Student: The target is a histidine kinase from Desulfovibrionaceae: MIKRLLKYWRRWRDARRLERQIAPKVFVELSAELKDLARTASKVRHDEPEFQTRVTRIQKEMKQLGELAGKPEFRRLTTAKRLELRKSLLLSKAQLLESMHNAEPPTDTLQ

The starting nanobody is: QVQLQESGGGLVQAGGSLRLSCAASGSKIENLNVDWDRQAPGKQRELVATITDGGSIRYADSVKGRFTISRDNAKNTVYLQMNSLKPEDTAVYYCNARLEILGVYRDDYWGQGTQVTVSS

Backbone model:
């Protein structure tokens, strides 16, 4: 009986944690963070046209997502879709951070 | 919330020209991938032309060199200029707009269609 009550409490706790992770405000905050990170990454790797195209795309999509997350139609997204979107945002963040750690030094130091 | 309104269809003689318009409201057209599709009676819907939100353009082989897709962001409108029209171009023409974020969020919008009839 006690083990069964602990199982129900853990399920309730985990469901509440999930709800907080996918609340609309999470997407407003993550989109703003990624937009700023993409702007920083653009400055760090400023002479790379293909990278600039990618970070410009990220900035545009994060502006769109931030606006969308504040609208009623966002609340119609399923839990599964919001989780998928959150995972994609976190992946994009990790990729941007990695891309800035791999930035090449200036070429004027050759030879 | 995003609404598309097509216009510019009509009856035209073979060899003539028409310009179709797809006016958007509720979103900026520059943020959308926009297609023109057509459907002739008894046939399946066919992609005619596409313009991506990045400005990349693609045409069906049957219309290359005759049709031109373009976008006017100030008027929030995508155009299809149709020249050298043939009777086989007769169809209902639809514009379709798609919003995609991170390959996950997708929304899809359709206009009501505009009839194009090319007489021989």
């Amino acid at each position: 009986m006690i083990k069964r009550l602990l199982k129900y409490w853990r399920r309730w706790r985990d469901a509440r944690r999930l709800e907080r992770q996918i609340a609309p405000k999470v997407f407003v905050e993550l989109s703003a963070e990624l937009k700023d990170l993409a702007r920083t990454a653009s400055k760090v790797r400023h002479d790379e046209p293909e990278f600039q195209t990618r970070v410009t795309r990220i900035q545009k999509e994060m502006k769109q997502l931030g606006e969308l997350a504040g609208k009623p139609e966002f609340r119609r997204l399923t839990t599964a879709k919001r989780l998928e979107l959150r995972k994609s945002l976190l992946l994009s963040k990790a990729q941007l951070l990695e891309s800035m750690h791999n930035a090449e030094p200036p070429t004027d130091t050759l030879q | 919330q995003v609404q598309l309104q097509e216009s510019g269809g009509g009856l035209v003689q073979a060899g003539g020209s028409l310009r179709l318009s797809c006016a958007a409201s509720g979103s900026k057209i520059e943020n959308l991938n926009v297609d023109w599709d057509r459907q002739a009676p008894g046939k399946q819907r066919e992609l005619v032309a596409t313009i991506t939100d990045g400005g990349s353009i693609r045409y069906a082989d049957s219309v290359k060199g005759r049709f031109t897709i373009s976008r006017d962001n100030a008027k929030n409108t995508v155009y299809l200029q149709m020249n050298s029209l043939k009777p086989e171009d007769t169809a209902v023409y639809y514009c379709n707009a798609r919003l995609e974020i991170l390959g996950v969020y997708r929304d899809d919008y359709w206009g009501q269609g505009t009839q194009v009839t090319v007489s021989s």

All structures and binding outcomes here are computed predictions, not measurements.

Which is predicted to bind more tightly, the starting nanobody or its N31Y+S56I+V104T mutant?

Tutor: Numbering sequentially along each chain, binder N31 in CDR1 touches target K60 and hydrogen-bonds to Q64. Binder S56 has no steady contact, while V104 in CDR3 rests on target E84 and L85. The start is predicted to bind more tightly and remains our reference, the design each mutant is built on. The mutant cannot be placed reliably, so contacts don't explain the loss.

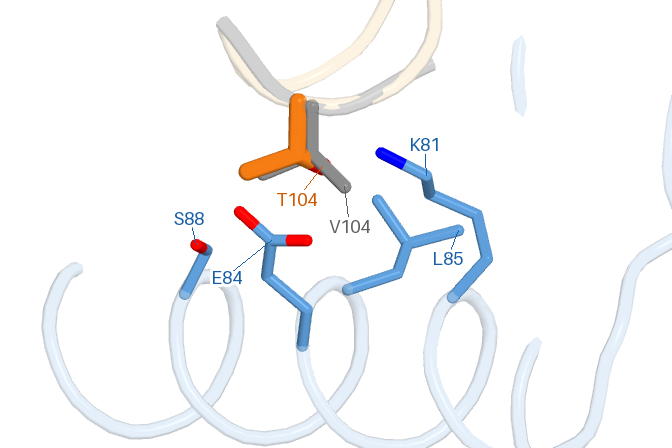
V104T overlaid on the reference pose near target E84 and L85, with the old side chain gray, the new orange and the target blue. In every panel, a dashed line is a polar contact in that particular model; the discussion ignores those that don't recur across predictions.

Student: Is N31L+E100Y+L102Y harmful or helpful to the modelled complex?

Tutor: Besides N31, this replaces E100, which grazes target R57 and E61, and L102, which nestles among target M62, L85, S88 and L89 while its backbone bonds to E61. It is predicted to be very harmful. No dependable pose emerges, but tyrosine may be too bulky for leucine's niche.

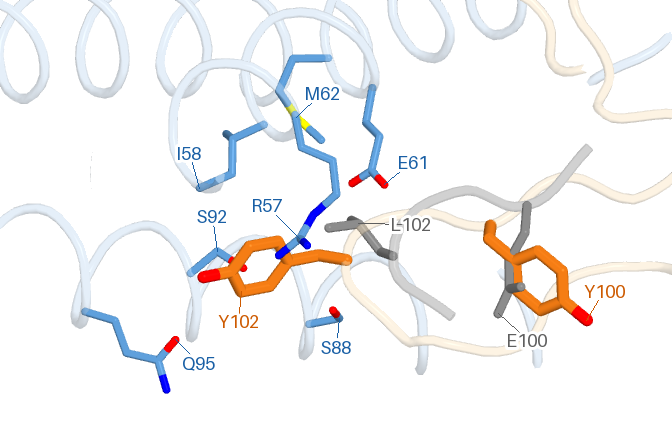
L102Y and E100Y near target R57, E61, M62 and S88.

Student: Which way does computed affinity move with L99A+L102S+Y105K?

Tutor: Binder L99 brushes target Q64, L102 fills its niche, and Y105 lies against target L68 and L77. Predicted affinity drops sharply. The new contacts are uncertain, though stripping away so much nonpolar surface plausibly undermines packing.

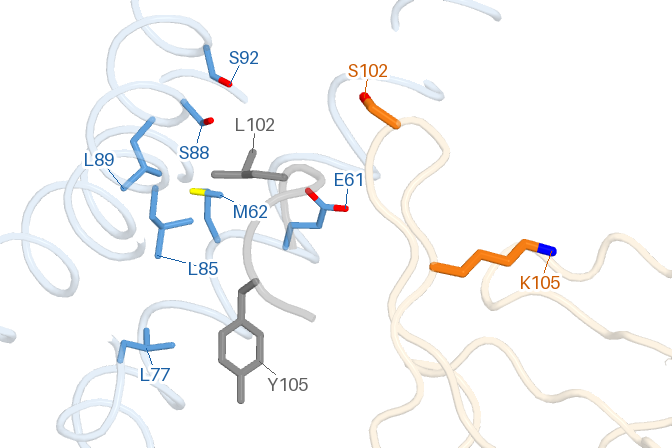
L102S and Y105K overlaid on the reference pose near target M62, L77 and L85.

Student: Does N31S+L102I+Y105R improve predicted complementarity?

Tutor: These binder positions meet target Q64, M62 and L68, respectively. No, modelled binding worsens, without a settled pose. Arginine may suit the target's leucines poorly, and isoleucine branches differently from leucine.

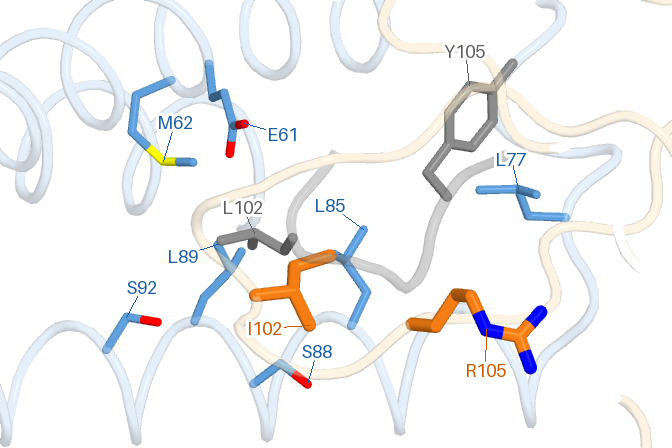
L102I and Y105R near target M62, L77 and L85.

Student: Which is expected to bind more tightly, N31H+V104T+Y105R or the reference?

Tutor: The original residues supply a hydrogen bond to target Q64 and cover its L85, L68 and L77. The reference is predicted to win by far. The mutant's placement is unclear, but keeping binder L102 apparently isn't enough when nearby side chains turn polar.

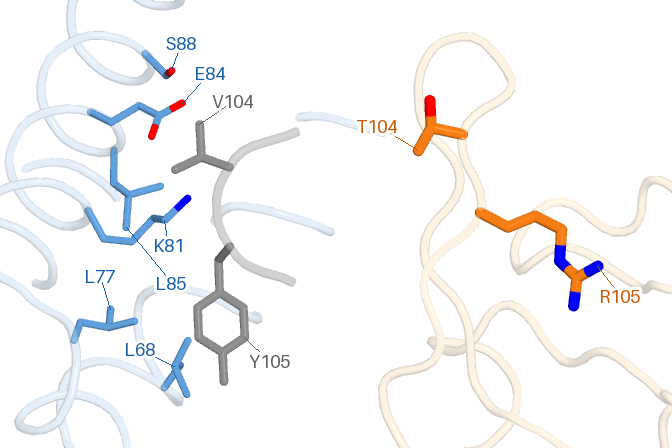
V104T and Y105R overlaid on the reference pose near target L68, L77 and L85.

Student: Does I101Y+V104G+Y105L help or harm the modelled complex?

Tutor: Binder I101 sits against target Q64 and L65, while V104 and Y105 cover neighboring target leucines. The prediction is severe harm, with no trustworthy pose. Resizing these side chains could spoil the fit, and glycine could loosen the loop.

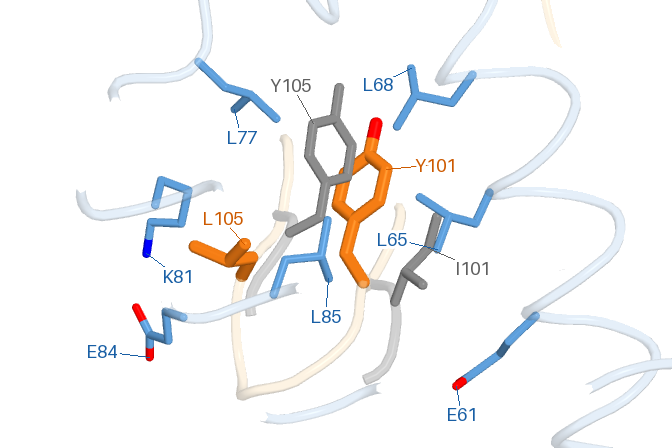
I101Y and Y105L overlaid on the reference pose near target L65, L68 and L77.

Student: Where does predicted affinity go with S56I+L99I+Y105F?

Tutor: Binder S56 lacks a steady partner, L99 skims target Q64, and Y105 meets target L68 and L77. Computed affinity goes down. The changes at 99 and 105 are conservative, and without a reliable pose the cause stays open.

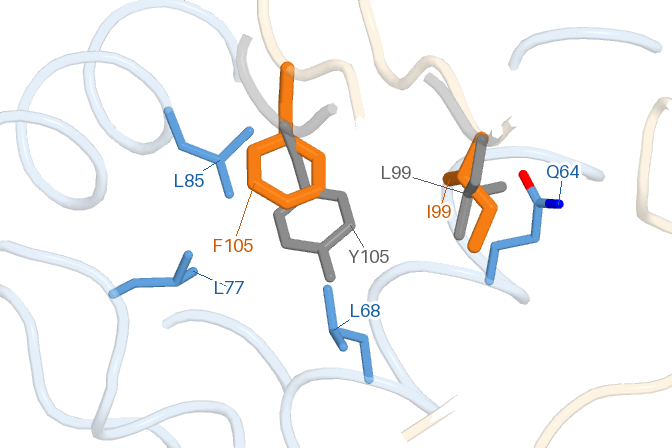
Y105F and L99I near target Q64, L68 and L77.

Student: Does N31R+D53E+V104R give a better modelled fit?

Tutor: Binder D53 in CDR2 forms a salt bridge with target R57, while N31 touches target K60 and V104 target L85. No, predicted binding weakens. The geometry is unresolved, but arginine might repel target K60, or the longer glutamate might misalign the bridge.

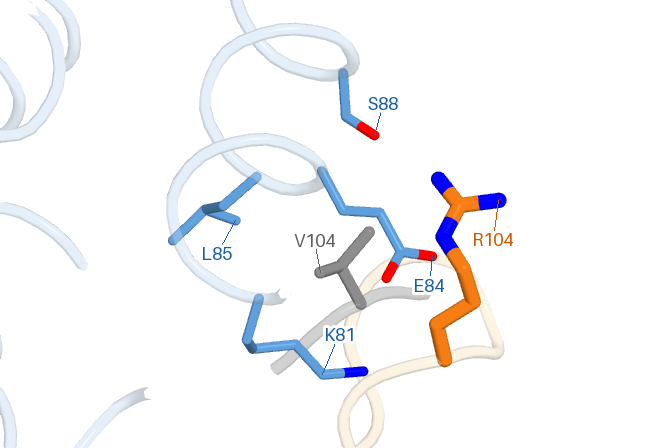
V104R overlaid on the reference pose near target K81, E84 and L85.

Student: Between L102M+V104P+Y105H and the reference, which is expected to hold tighter?

Tutor: All three original residues lean on target leucines. The reference wins, by a wide predicted margin. The mutant finds no convincing placement; proline may distort CDR3 while histidine offers less nonpolar surface.

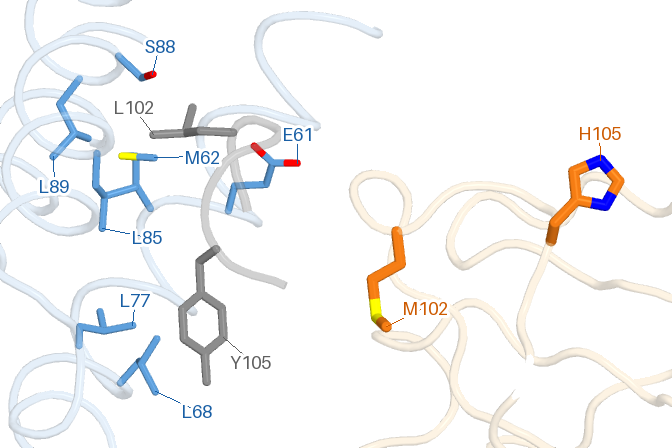
L102M and Y105H overlaid on the reference pose near target M62, L68 and L85.

Student: Is E30L+N31H+L102I expected to be helpful or harmful?

Tutor: Binder E30 bonds through its backbone to target K60, N31 bonds to target Q64, and L102 occupies its niche. Harmful, the prediction says, and the pose is uncertain. Isoleucine may again fit poorly, though its effect isn't isolated.

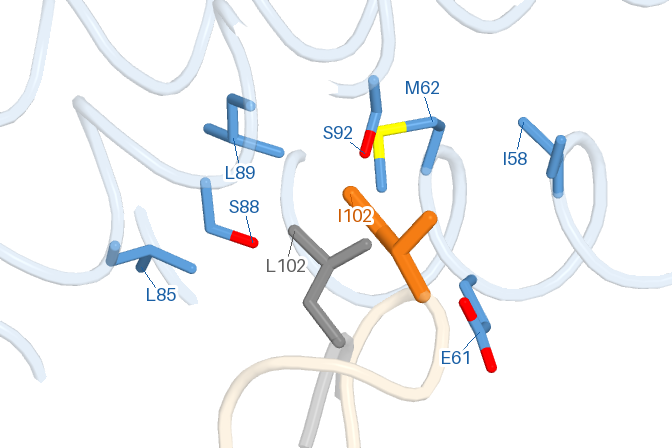
L102I near target M62, L85, S88 and L89.

Student: In which direction does L99I+Y105F+D107L move computed affinity?

Tutor: Binder L99 grazes target Q64, Y105 covers target L68 and L77, and D107 has no steady contact. Predicted affinity rises, and this mutant becomes the reference. I99 still only grazes, but F105 adds target K81 and L85, and L107 settles on target L68. Binder Y109 gains a hydrogen bond and packing with target E73, and N31 a backbone bond to target Q64. Meanwhile, V104 loosens its hold and I101 stops packing against target Q64.

Broader coverage of the target's leucines probably helps. The contrast with S56I+L99I+Y105F points toward D107L, although leaving S56 alone could also matter.

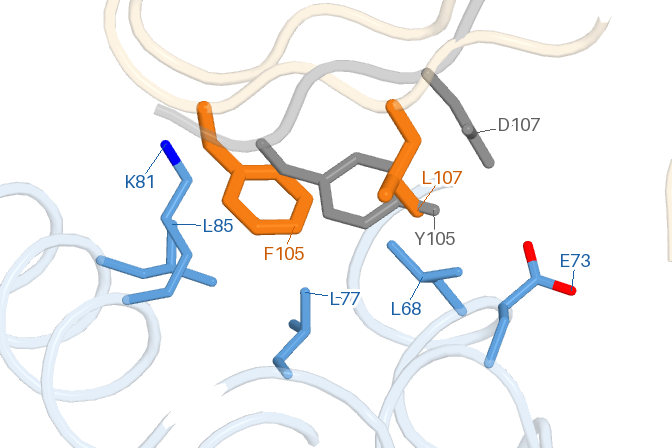
Y105F and D107L near target L68, L77, K81 and L85.

Student: Does G26Y+E30W+L102S improve on this reference's predicted fit?

Tutor: Binder G26 and E30 lightly touch target K71 and K60, respectively, and L102 now sits among target M62, S88, L89 and S92. No, modelled binding worsens. Y26 has no steady partner, and W30 makes a backbone bond to target K60. S102 keeps the backbone bond to target E61 but loses leucine's packing, a likely cost. Binder V104 regains target E84, while F105 and Y109 lose packing against target K81 and E73.

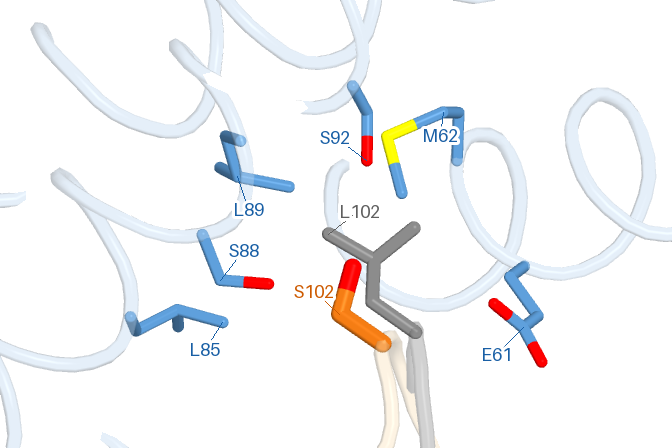
L102S near target E61, M62, L89 and S92.

Student: Which is predicted to be the tighter binder, I101V+L102Y+V104Y or the reference?

Tutor: Beside L102, binder I101 presses against target E61 and L65, and V104 skims target K81, E84 and S88. The reference is expected to be much tighter. With no secure pose, crowding by the tyrosines is only a guess.

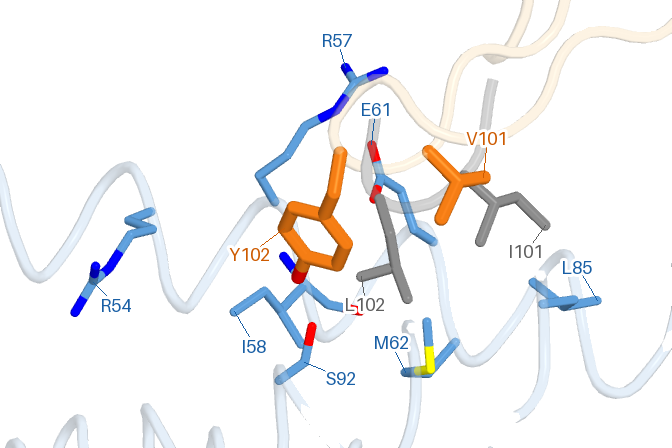
L102Y and I101V overlaid on the reference pose near target E61, M62 and L85.

Student: Does G26S+I101V+V104L harm or help the modelled complex?

Tutor: Binder G26 and V104 make only glancing contacts, whereas I101 rests on target E61 and L65. The predicted harm is large, and the mutant cannot be confidently positioned. Shortening I101 may leave a gap, but either companion change could contribute.

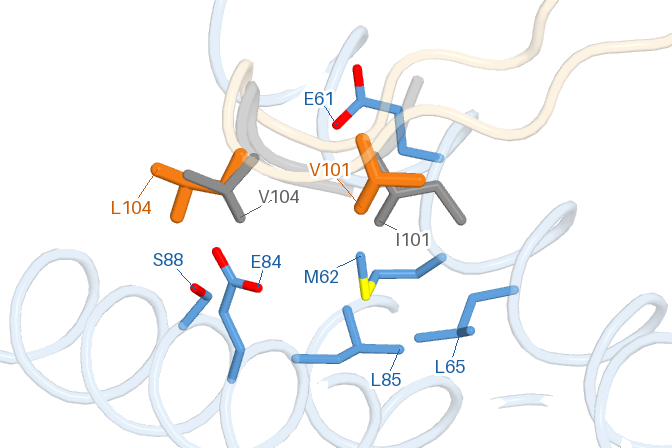
I101V and V104L overlaid on the reference pose near target E61, L65 and L85.

Student: How does predicted affinity shift with N31Q+I99Y+L107Q?

Tutor: Binder N31 has a backbone bond to target Q64, which I99 brushes, and L107 covers target L68. Computed affinity falls steeply. Q31 keeps the bond and Y99 packs against target Q64, but Q107 leaves target L68 and merely grazes E73. Binder F105 and Y109 also lose packing against target K81 and E73. Uncovering the target's leucine plausibly outweighs the added contact.

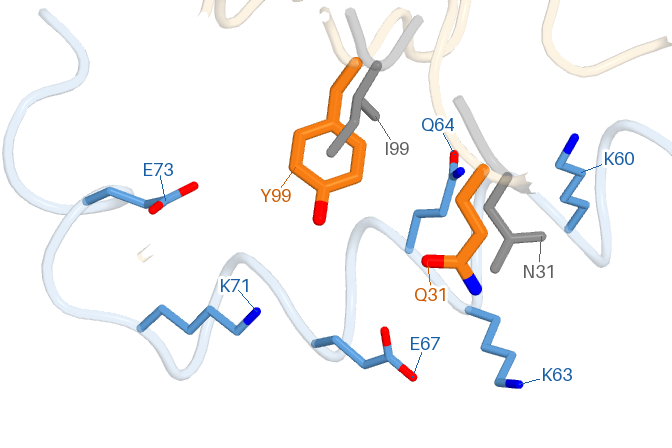
N31Q and I99Y near target K60, Q64 and E67.

Student: Is modelled complementarity better with N31T+S56I+L107D?

Tutor: Binder N31 bonds to target Q64, S56 has no regular partner, and L107 meets target L68. No, predicted binding is much worse, with no clear pose. Restoring aspartate probably sacrifices nonpolar contact, though the other changes may share the blame.

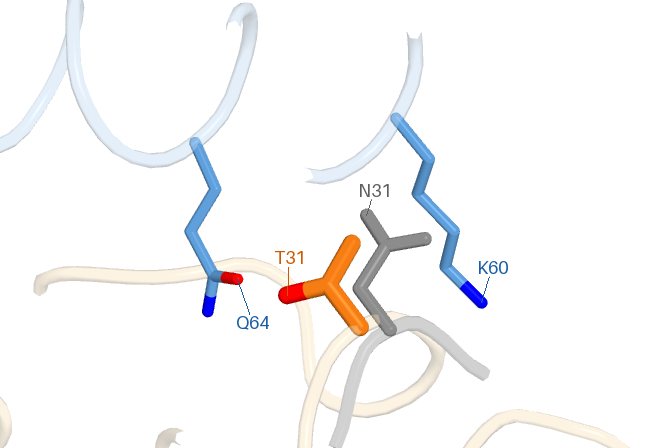
N31T near target K60 and Q64.

Student: Compare N31D+G54D+V104T with the reference: which is expected to bind more tightly?

Tutor: Binder N31 has its backbone bond to target Q64, G54 has no steady contact, and V104 skims target K81, E84 and S88. The mutant is predicted to bind more tightly, so its changes are kept. T104 hydrogen-bonds to target S88, and binder R106 gains a backbone bond to target K81. D31 keeps its bond despite lying near the like-charged target E67, while binder D54 finds no steady partner.

The new hydrogen bonds may explain the gain, but no change is isolated. V104T also appears in losing mutants, so context seems to matter.

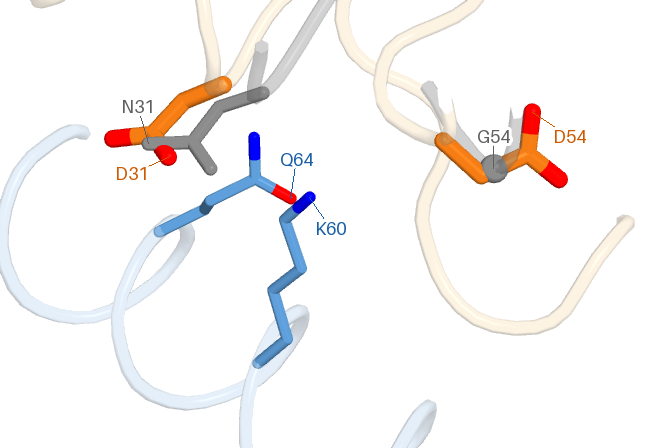
N31D and G54D near target K60 and Q64.

Student: Which design is best overall?

Tutor: The one carrying N31D+G54D+L99I+V104T+Y105F+D107L: QVQLQESGGGLVQAGGSLRLSCAASGSKIEDLNVDWDRQAPGKQRELVATITDDGSIRYADSVKGRFTISRDNAKNTVYLQMNSLKPEDTAVYYCNARIEILGTFRLDYWGQGTQVTVSS

It is predicted to bind far better than the start, with moderate confidence in the modelled interface.

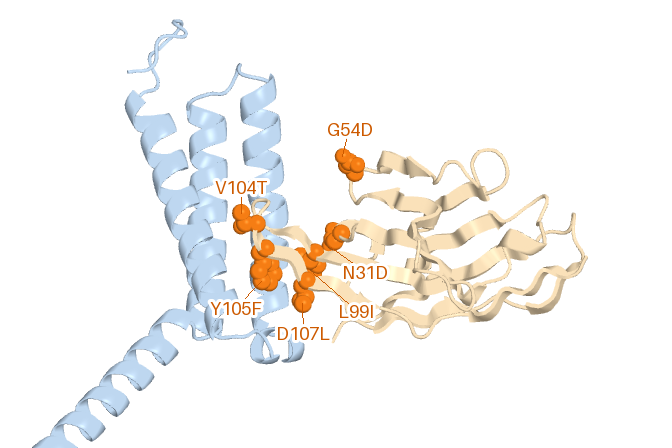
The final complex, with the target pale blue, the binder pale orange and side chains that differ from the start as orange spheres.

Student: What does this target want from a binder?

Tutor: The predictions favor a largely nonpolar CDR3 against its helices. That means isoleucine at 101 against target E61 and L85, leucine at 102 among target M62, S88, L89 and S92, phenylalanine at 105 across target L68, L77, K81 and L85, and leucine at 107 on target L68.

Around that core, they favor polar partners: binder D53 bridging to target R57 and K60, and binder D31, T104 and Y109 hydrogen-bonding to target Q64, S88 and E73, respectively.

They disfavor replacing I101 or L102, putting a positive charge at 105, or making 107 polar or acidic. Because the changes always come in groups, each of these preferences remains an inference.